# Refining a minibinder against a RimI-like acetylase

The target is a ribosomal protein S18 acetylase RimI-like enzyme from Pseudomonadota.

Target sequence: MTDLARPYRDTDREDCLRLFDSNSPTYFDQTERPDYEAFLDDGWPYQVIERDGRVVACGGHAIEPDGSASLCWGMVDGSLHRQGVGDALTRARIVAARAAGAKAIRLDTSQLTTGFYERYGFVVQSVIPNGYAPGKDRCEMRLEL

Starting 63-residue minibinder: MYFRWGSRVSRRRVVEAIRRFAERGEEVEDPELRAYVIVYLKHRAERGKNQEYFKRVLERFLQ

A model of the two together, with the target as the first chain:
């Protein structure tokens, strides 16, 4: 079984929190953990990628008032060395957003990962210097569908 | 490939506005926040826990 995304289940919650923690403090701050916990509990569309019975990536979306999909809480196991999981997650999110009828996809990420998303046609819309933390800019990106 | 809650209006602001409306009858004056509240209420009315509660709040909110 290669990297296929499937719908999140409540039994994935612990694994997803482990992924969040493994990506902290590098990509997420622990002060964000309560927001992520609430997101997992609120029933938003979310998908996971499994390897060997463990969740190694996850990501979701929400529909904005303007009909675009905003990507929510995307992450990959911090110990992984392979690029293929991030690609699989991104492609699955684009498919899910189209299936939901979205006319565009937006996301917020740090300057560390904007280059990754540009390969899929996302374009930087705005940058808030230090928008997440000192040295971590908040970059809004958008892909028209 | 790391992204957070991506909406322009924070979940915390939306949830707080809903609580103040539901508990105190406080209307949401900001048009952008109001639009996000409506989207959130519609989502919770159809998905997740406490769907019936959110259906009733949404009905009141749109009246």
């Amino acid at each position: 079984m290669t990297d296929l995304a499937r719908p999140y289940r409540d039994t994935d919650r612990e694994d997803c929190l482990r992924l969040f923690d493994s990506n902290s403090p590098t990509y997420f701050d622990q002060t964000e953990r309560p927001d992520y916990e609430a997101f997992l509990d609120d029933g938003w569309p979310y998908q996971v990628i499994e390897r060997d019975g463990r969740v190694v990536a996850c990501g979701g979306h929400a529909i904005e008032p303007d009909g675009s999909a905003s990507l929510c809480w995307g992450m990959v196991d911090g110990s992984l060395h392979r690029q293929g999981v991030g690609d699989a997650l991104t492609r699955a999110r684009i498919v899910a957003a189209r299936a939901a009828g979205a006319k565009a996809i937006r996301l917020d990420t740090s300057q560390l990962t904007t280059g990754f998303y540009e390969r899929y046609g996302f374009v930087v819309q705005s940058v808030i210097p230090n928008g997440y933390a000192p040295g971590k800019d908040r970059c809004e990106m958008r892909l028209e569908l | 490939m790391y992204f957070r809650w991506g909406s322009r209006v924070s979940r915390r602001r939306v949830v707080e506005a809903i609580r103040r409306f539901a508990e105190r009858g406080e209307e949401v004056e900001d048009p952008e926040l109001r639009a996000y509240v409506i989207v959130y209420l519609k989502h919770r009315a159809e998905r997740g826990k406490n769907q019936e509660y959110f259906k009733r709040v949404l009905e009141r909110f749109l009246q």

The binder's N-terminal loop runs along the target strand spanning Leu71 to Val76, among aromatic residues such as Tyr27, Phe28 and Trp73. Its two helices face the target's acidic Asp35, Asp42 and Glu64, together with Trp44 and Pro65.

All structures here, and all judgments of stronger, weaker or unchanged binding, are computed rather than measured. Each mutant is built on and compared with the reference, the best design so far.

## A35G and Y40I

In the binder's second helix, Ala35 rests against target Pro65, while Tyr40 hydrogen-bonds to target Asp42 and leans on Trp44. The computed verdict on A35G with Y40I: probably a worse binder.

No reliable pose emerges. Glycine tends to weaken helices and isoleucine cannot replace a hydroxyl, so either could be responsible.

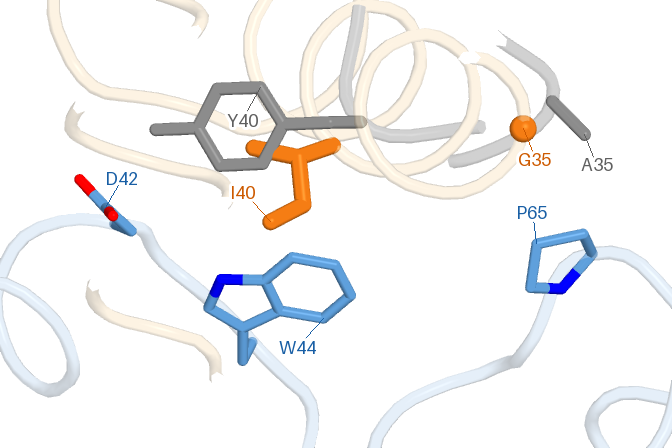
Y40I and A35G near target Asp42, Trp44 and Pro65, with old side chains gray, new ones orange and target residues blue. Only one of the repeated predictions is pictured each time, with dashes for its possible hydrogen bonds; a bond that most other predictions lack is treated as absent in the text.

## Y36M and V39S

Binder Tyr36 and Val39 both cover target Pro65, and the tyrosine also hydrogen-bonds to Glu64. The Y36M/V39S mutant shows far poorer predicted binding.

Its placement is uncertain. Methionine lacks the hydroxyl and serine offers little nonpolar surface, which plausibly weakens the hold on this patch.

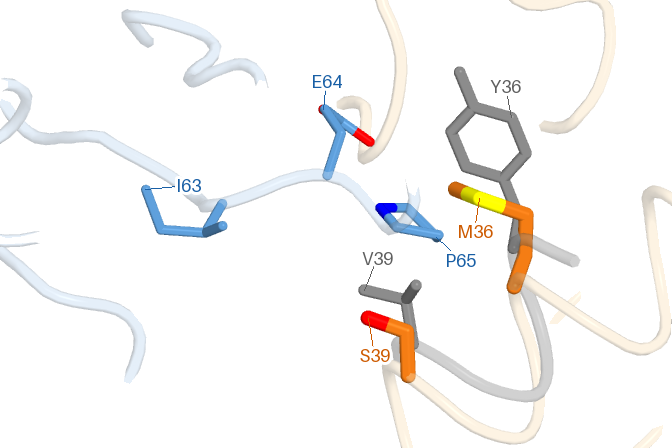
Y36M and V39S near target Ile63, Glu64 and Pro65.

## Y36L and Y40F

These binder tyrosines hydrogen-bond to target Glu64 and Asp42, respectively. Taken as a whole, the Y36L/Y40F mutant is predicted to bind less tightly than the reference.

Again there is no dependable pose. Both replacements stay hydrophobic but lack hydroxyls, hinting that nonpolar bulk is not enough here.

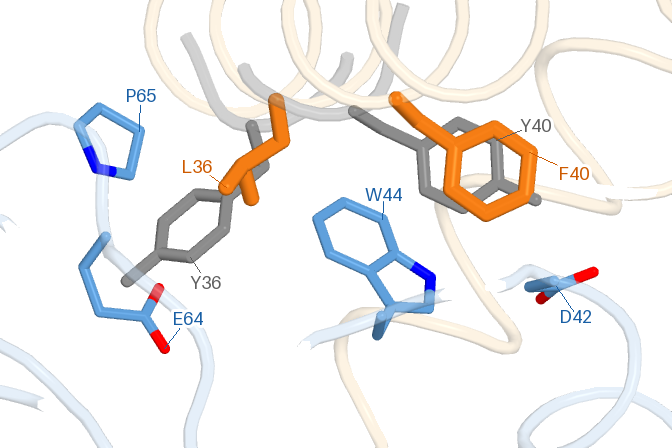
Y36L and Y40F near target Asp42, Trp44, Glu64 and Pro65.

## Y2H and R11Y

Binder Tyr2 nestles among target Tyr27, Phe28 and Met75, hydrogen-bonding to Asn23 and the Val76 backbone. Arg11, in the binder's first helix, forms a salt bridge with target Asp42. Consider Y2H with R11Y, which tends to leave predicted binding alone.

The pose shifts: His2 meets target Tyr132, and Tyr11 hydrogen-bonds to target Asp42 and Trp44. These contacts may offset those lost. The reference stays.

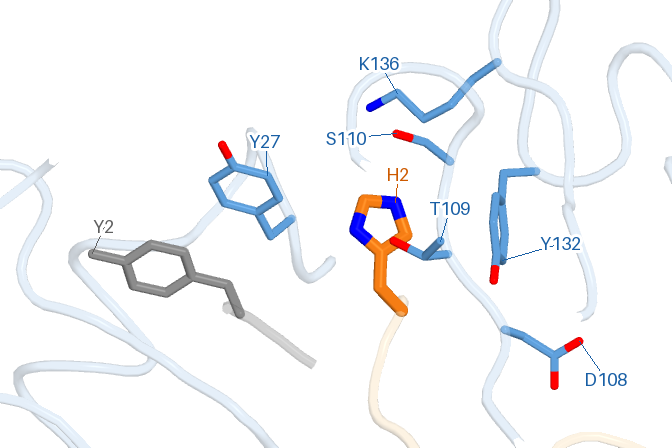
Y2H near target Tyr27, Thr109 and Tyr132, with the old binder laid onto the new pose.

## F3I and R4I

Binder Phe3 lies along target Leu71 to Gly74, and Arg4 forms a salt bridge with target Glu32; both pair with the strand's backbone. Predicted outcome for F3I with R4I: essentially no change in affinity.

The isoleucines only graze the target, and binder Tyr2 loses its bond to target Asn23. The contacts do not explain this tolerance, and neither replacement is kept.

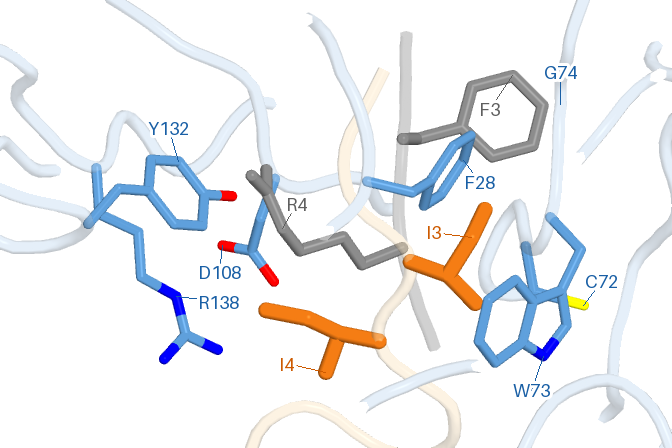
F3I and R4I near target Phe28, Cys72 and Trp73, with the old binder laid onto the new pose.

## R4Y and S7A

Besides pairing with target Glu32, binder Arg4 lies against Phe28 and Trp73. Binder Ser7 hydrogen-bonds to target Glu64. The prediction for R4Y with S7A: roughly affinity-neutral.

The binder moves, leaving Tyr4 brushing target Asp108 and Tyr132 and the Ala7 backbone bonded to target Arg138. A different pose says little about the original contacts' worth. The reference stands.

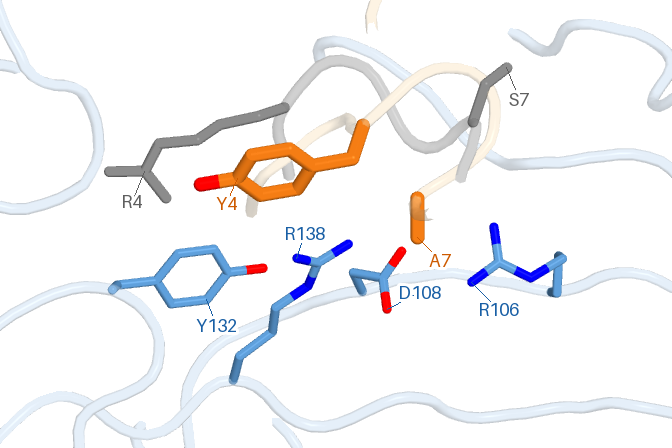
R4Y and S7A near target Asp108, Tyr132 and Arg138, with the old binder laid onto the new pose.

## R11A and Y40I

Binder Arg11 and Tyr40 converge on target Asp42, through a salt bridge and a hydrogen bond. By computation, R11A with Y40I is probably a worse binder.

The complex cannot be placed with confidence. Neither new side chain can engage a carboxylate, a likely cost.

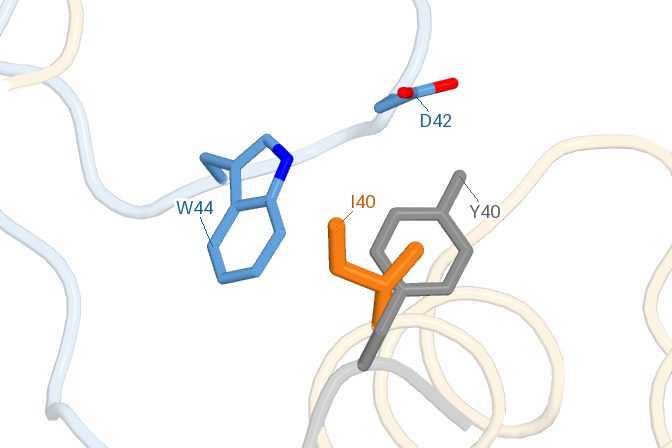
Y40I near target Asp42 and Trp44.

## S7W and R24K

Binder Ser7 offers only its hydrogen bond to target Glu64, and Arg24, in the first helix, has no steady target contact. The S7W/R24K mutant shows better predicted binding and becomes the reference.

Trp7 settles against target Trp44, Ala62 and Ile63 and hydrogen-bonds to the Ile63 backbone. An indole suits such a spot, combining a broad nonpolar face with an NH donor. Lys24 stays off the interface, so Trp7 is the likelier contributor, though it is not tested alone.

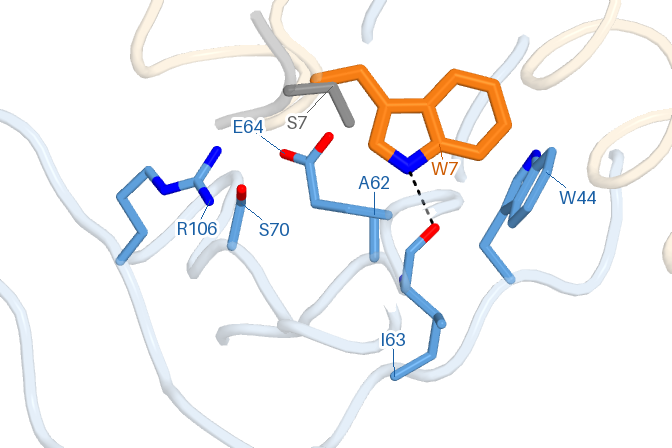
S7W near target Trp44, Ala62, Ile63 and Glu64.

## H43M and R47K

Binder His43, in the second helix, touches target Trp44 and hydrogen-bonds to the backbone of Asp42 and Gly43. Binder Arg47, in the following loop, skims those last two residues. Taken together, H43M and R47K are predicted to bind the target more tightly than the reference, and both are carried forward.

Met43 gives up the hydrogen bonds and lies against target Asp42 and Trp44, while Lys47 remains peripheral. Flexible methionine may fit this surface better, though the binder's N-terminus also gains contacts.

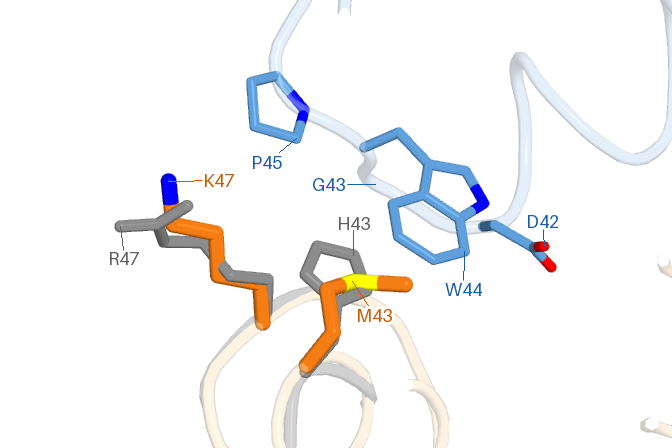
H43M and R47K near target Asp42, Gly43 and Trp44.

## M1L and Y36E

Binder Met1 sits among target Val76, His81, Gly86 and Phe116, while Tyr36 holds target Glu64 and Pro65. Consider M1L with Y36E, which sharply worsens predicted binding.

No trustworthy pose results. Glu36 would face the like charge of target Glu64, a plausible penalty, but branched leucine might also fit poorly.

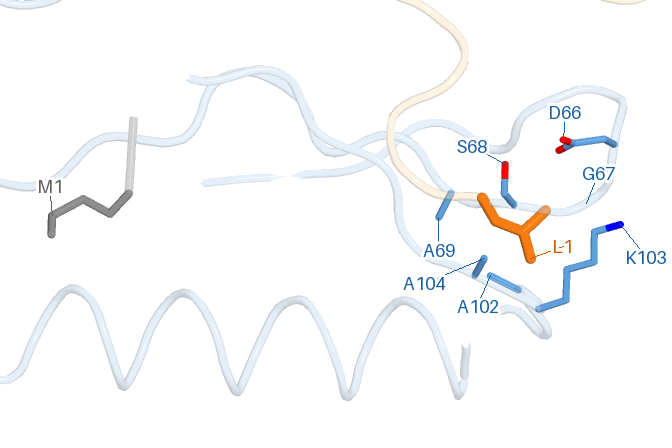
M1L near target Asp66, Ala69 and Lys103, with the mutant laid onto the earlier design's pose.

## W7F and R8V

Binder Trp7 contacts target Trp44, Ala62 and Glu64 and bonds to the Ile63 backbone. Binder Arg8 lies beside the like-charged target Arg106 and forms a salt bridge with Glu140. Predicted outcome for W7F with R8V: loss of affinity.

Phe7 covers similar ground without the hydrogen bond, and Val8 makes no lasting contact. Either loss could matter.

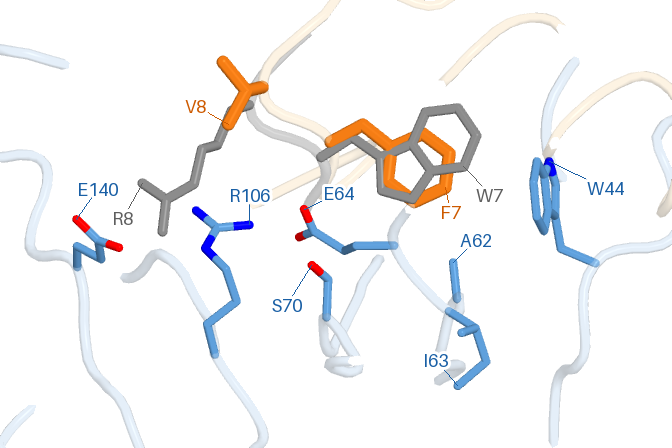
W7F and R8V near target Trp44, Ile63, Arg106 and Glu140.

## R12K and Y36M

Binder Arg12, in the first helix, pairs with target Asp35, and Tyr36 bonds to target Glu64. The prediction for R12K with Y36M: strongly affinity-reducing.

The pose is unresolved. Lysine preserves the charge, so suspicion falls mainly on Tyr36, whose replacement has accompanied a predicted loss each time.

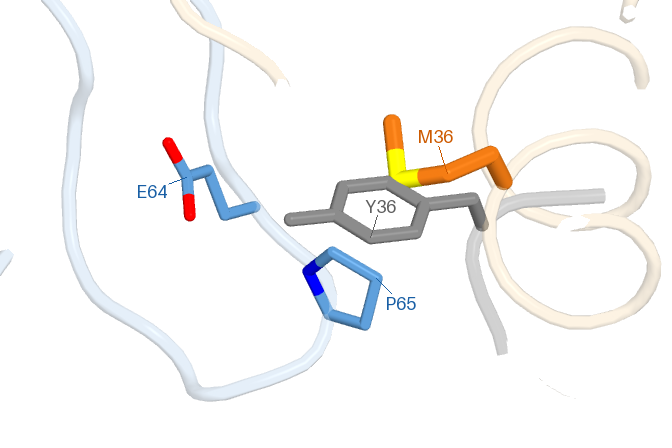
Y36M near target Glu64 and Pro65.

## Y2F and Y40R

Binder Tyr2 bonds to target Asn23 and the Val76 backbone, while Tyr40 bonds to target Asp42. The computed verdict on Y2F with Y40R: probably a much worse binder.

Phe2 keeps its aromatic neighbours but loses those bonds. Arg40 bonds only to the backbone of target Asp42, and binder Arg44 loses its salt bridge there. Extra positive charge may crowd this cluster.

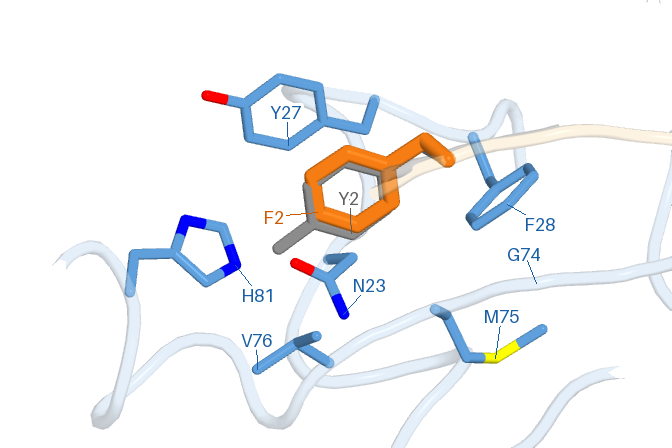
Y2F near target Asn23, Tyr27, Phe28 and Val76.

## F3Q and R8K

Binder Phe3 lies on target Leu71 to Gly74, hydrogen-bonding only through its backbone. Binder Arg8 sits by target Arg106 and Glu140. The F3Q/R8K mutant shows far better predicted binding and becomes the reference.

Gln3 still touches target Leu71 and Cys72, and adds hydrogen bonds to Arg93 and Tyr117. Its amide can donate and accept, probably satisfying polar groups that phenylalanine and isoleucine cannot. Lys8 loses the salt bridge but bonds to target Glu64 through its backbone. The credit cannot be divided between the two replacements.

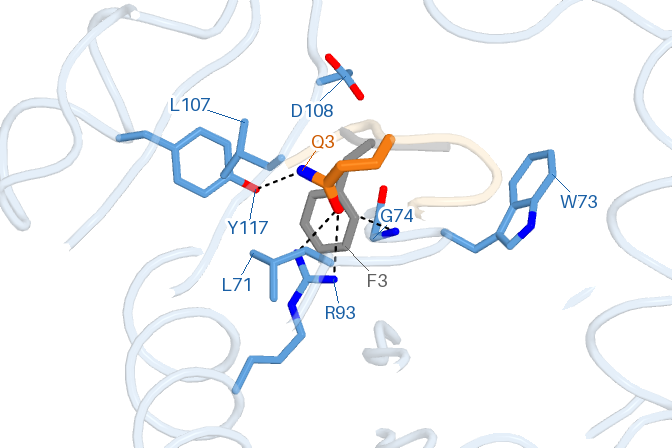
F3Q near target Leu71, Gly74, Arg93 and Tyr117.

## W7F and R19K

Binder Trp7 spans target Trp44 and Ala62 to Glu64, while Arg19, in the first helix, has no steady target partner. Taken as a whole, the W7F/R19K mutant is expected to bind less tightly than the reference.

Phe7 again lacks the bond to the target's Ile63 backbone, and binder Trp5 loses contacts too. With Lys19 off the interface, this strengthens the case for the indole.

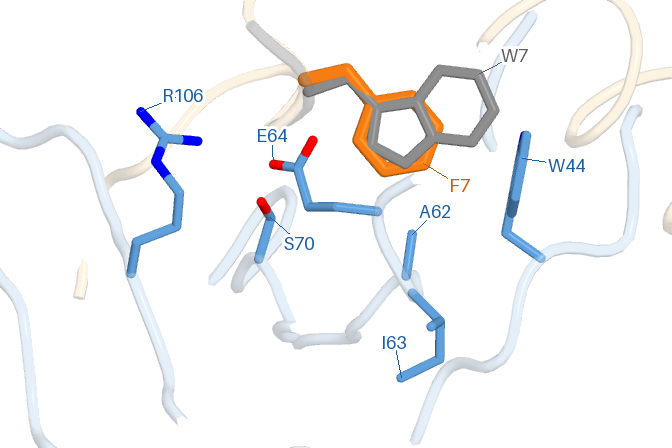
W7F near target Trp44, Ala62, Ile63 and Glu64.

## R11I and M43V

Binder Arg11 touches target Ala38 and pairs with Asp42, while Met43 covers target Asp42, Gly43 and Trp44. Consider R11I with M43V, which greatly worsens modelled binding.

Both new residues reach only target Trp44, Ile11 faintly, and binder Tyr40 loses its bond to target Asp42. Short, branched side chains probably leave that aspartate underserved.

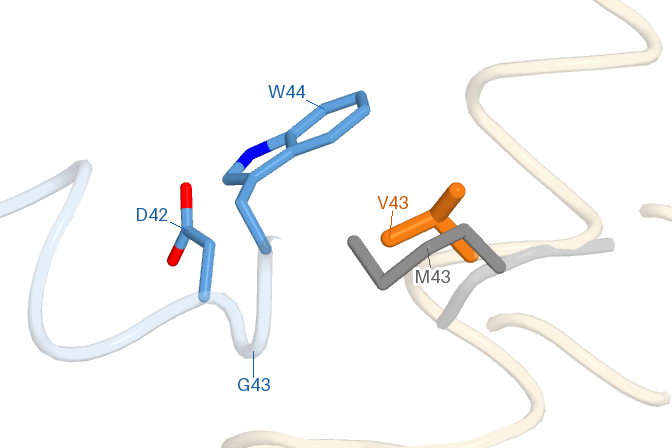
M43V near target Asp42, Gly43 and Trp44.

## R12W and R44D

Binder Arg12 and Arg44, one on each helix, form salt bridges with target Asp35 and Asp42, respectively. Predicted outcome for R12W with R44D: a large loss of affinity.

Neither new residue keeps a steady contact. Beyond the missing salt bridges, Asp44 brings negative charge toward an acidic loop, which likely repels it.

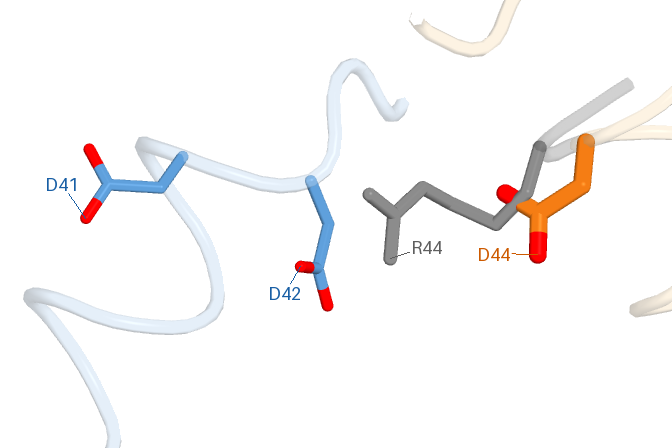
R44D near target Asp41 and Asp42.

## Y2E and Y40A

Binder Tyr2 now bonds to target His81 as well as Asn23, and Tyr40 engages target Asp42 and Trp44. The prediction for Y2E with Y40A: strongly affinity-reducing.

Glu2 touches only target Tyr27 and Phe28, and Ala40 only target Trp44. Both lose their hydrogen bonds, and a carboxylate probably suits the aromatic pocket poorly.

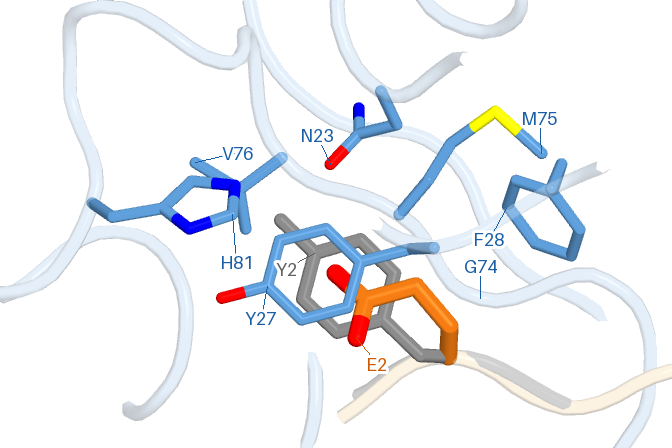
Y2E near target Asn23, Tyr27, Phe28 and His81.

## Y2F and K47E

Binder Tyr2 bonds to target Asn23, His81 and the Val76 backbone, while Lys47 lightly brushes target Asp42 and Gly43. By computation, Y2F with K47E is probably a worse binder.

Phe2 fills the same pocket without hydrogen bonds, and Glu47 grazes only target Gly43. The missing hydroxyl and the added negative charge could both contribute.

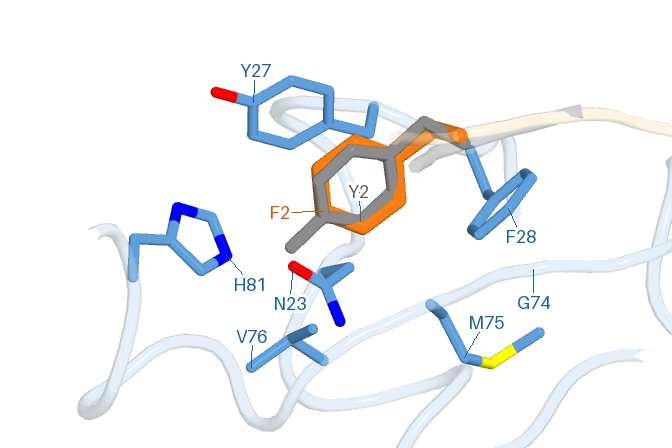
Y2F near target Asn23, Met75, Val76 and His81.

## What the target wants from a binder

The best design carries F3Q, S7W, R8K, R24K, H43M and R47K. It is predicted to bind far better than the start, with a confidently modelled interface.

Final sequence: MYQRWGWKVSRRRVVEAIRRFAEKGEEVEDPELRAYVIVYLKMRAEKGKNQEYFKRVLERFLQ

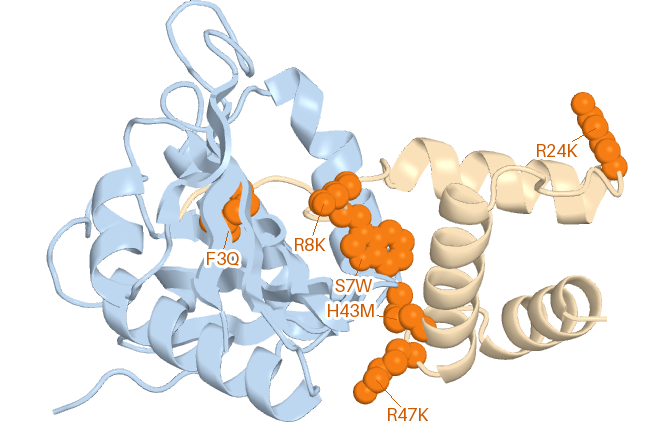
The whole final complex, with the target pale blue, the binder pale orange and side chains that differ from the start as orange spheres.

The predictions favor an N-terminal loop that pairs with the target strand and combines close packing with polar bonds. On the binder, that means tyrosine at position 2, glutamine at 3 to reach target Arg93 and Tyr117, and tryptophan at 7 to bond to the target's Ile63 backbone. Binder Met1, Arg4 and Trp5 also make extensive contacts, though their individual worth is not established.

On the helices, the predictions favor tyrosines at binder positions 36 and 40, facing target Glu64 and Asp42; every mutant lacking either fares worse. They also favor methionine at 43 beside target Trp44, and arginines at 11, 12 and 44 against the target's aspartates, although tyrosine at 11 is tolerated in a shifted pose.

Because replacements come in pairs, these preferences are inferences. They argue against acidic residues near target Asp42 or Glu64, short nonpolar side chains around Asp42, and phenylalanine where a tyrosine or tryptophan supplies a hydrogen bond.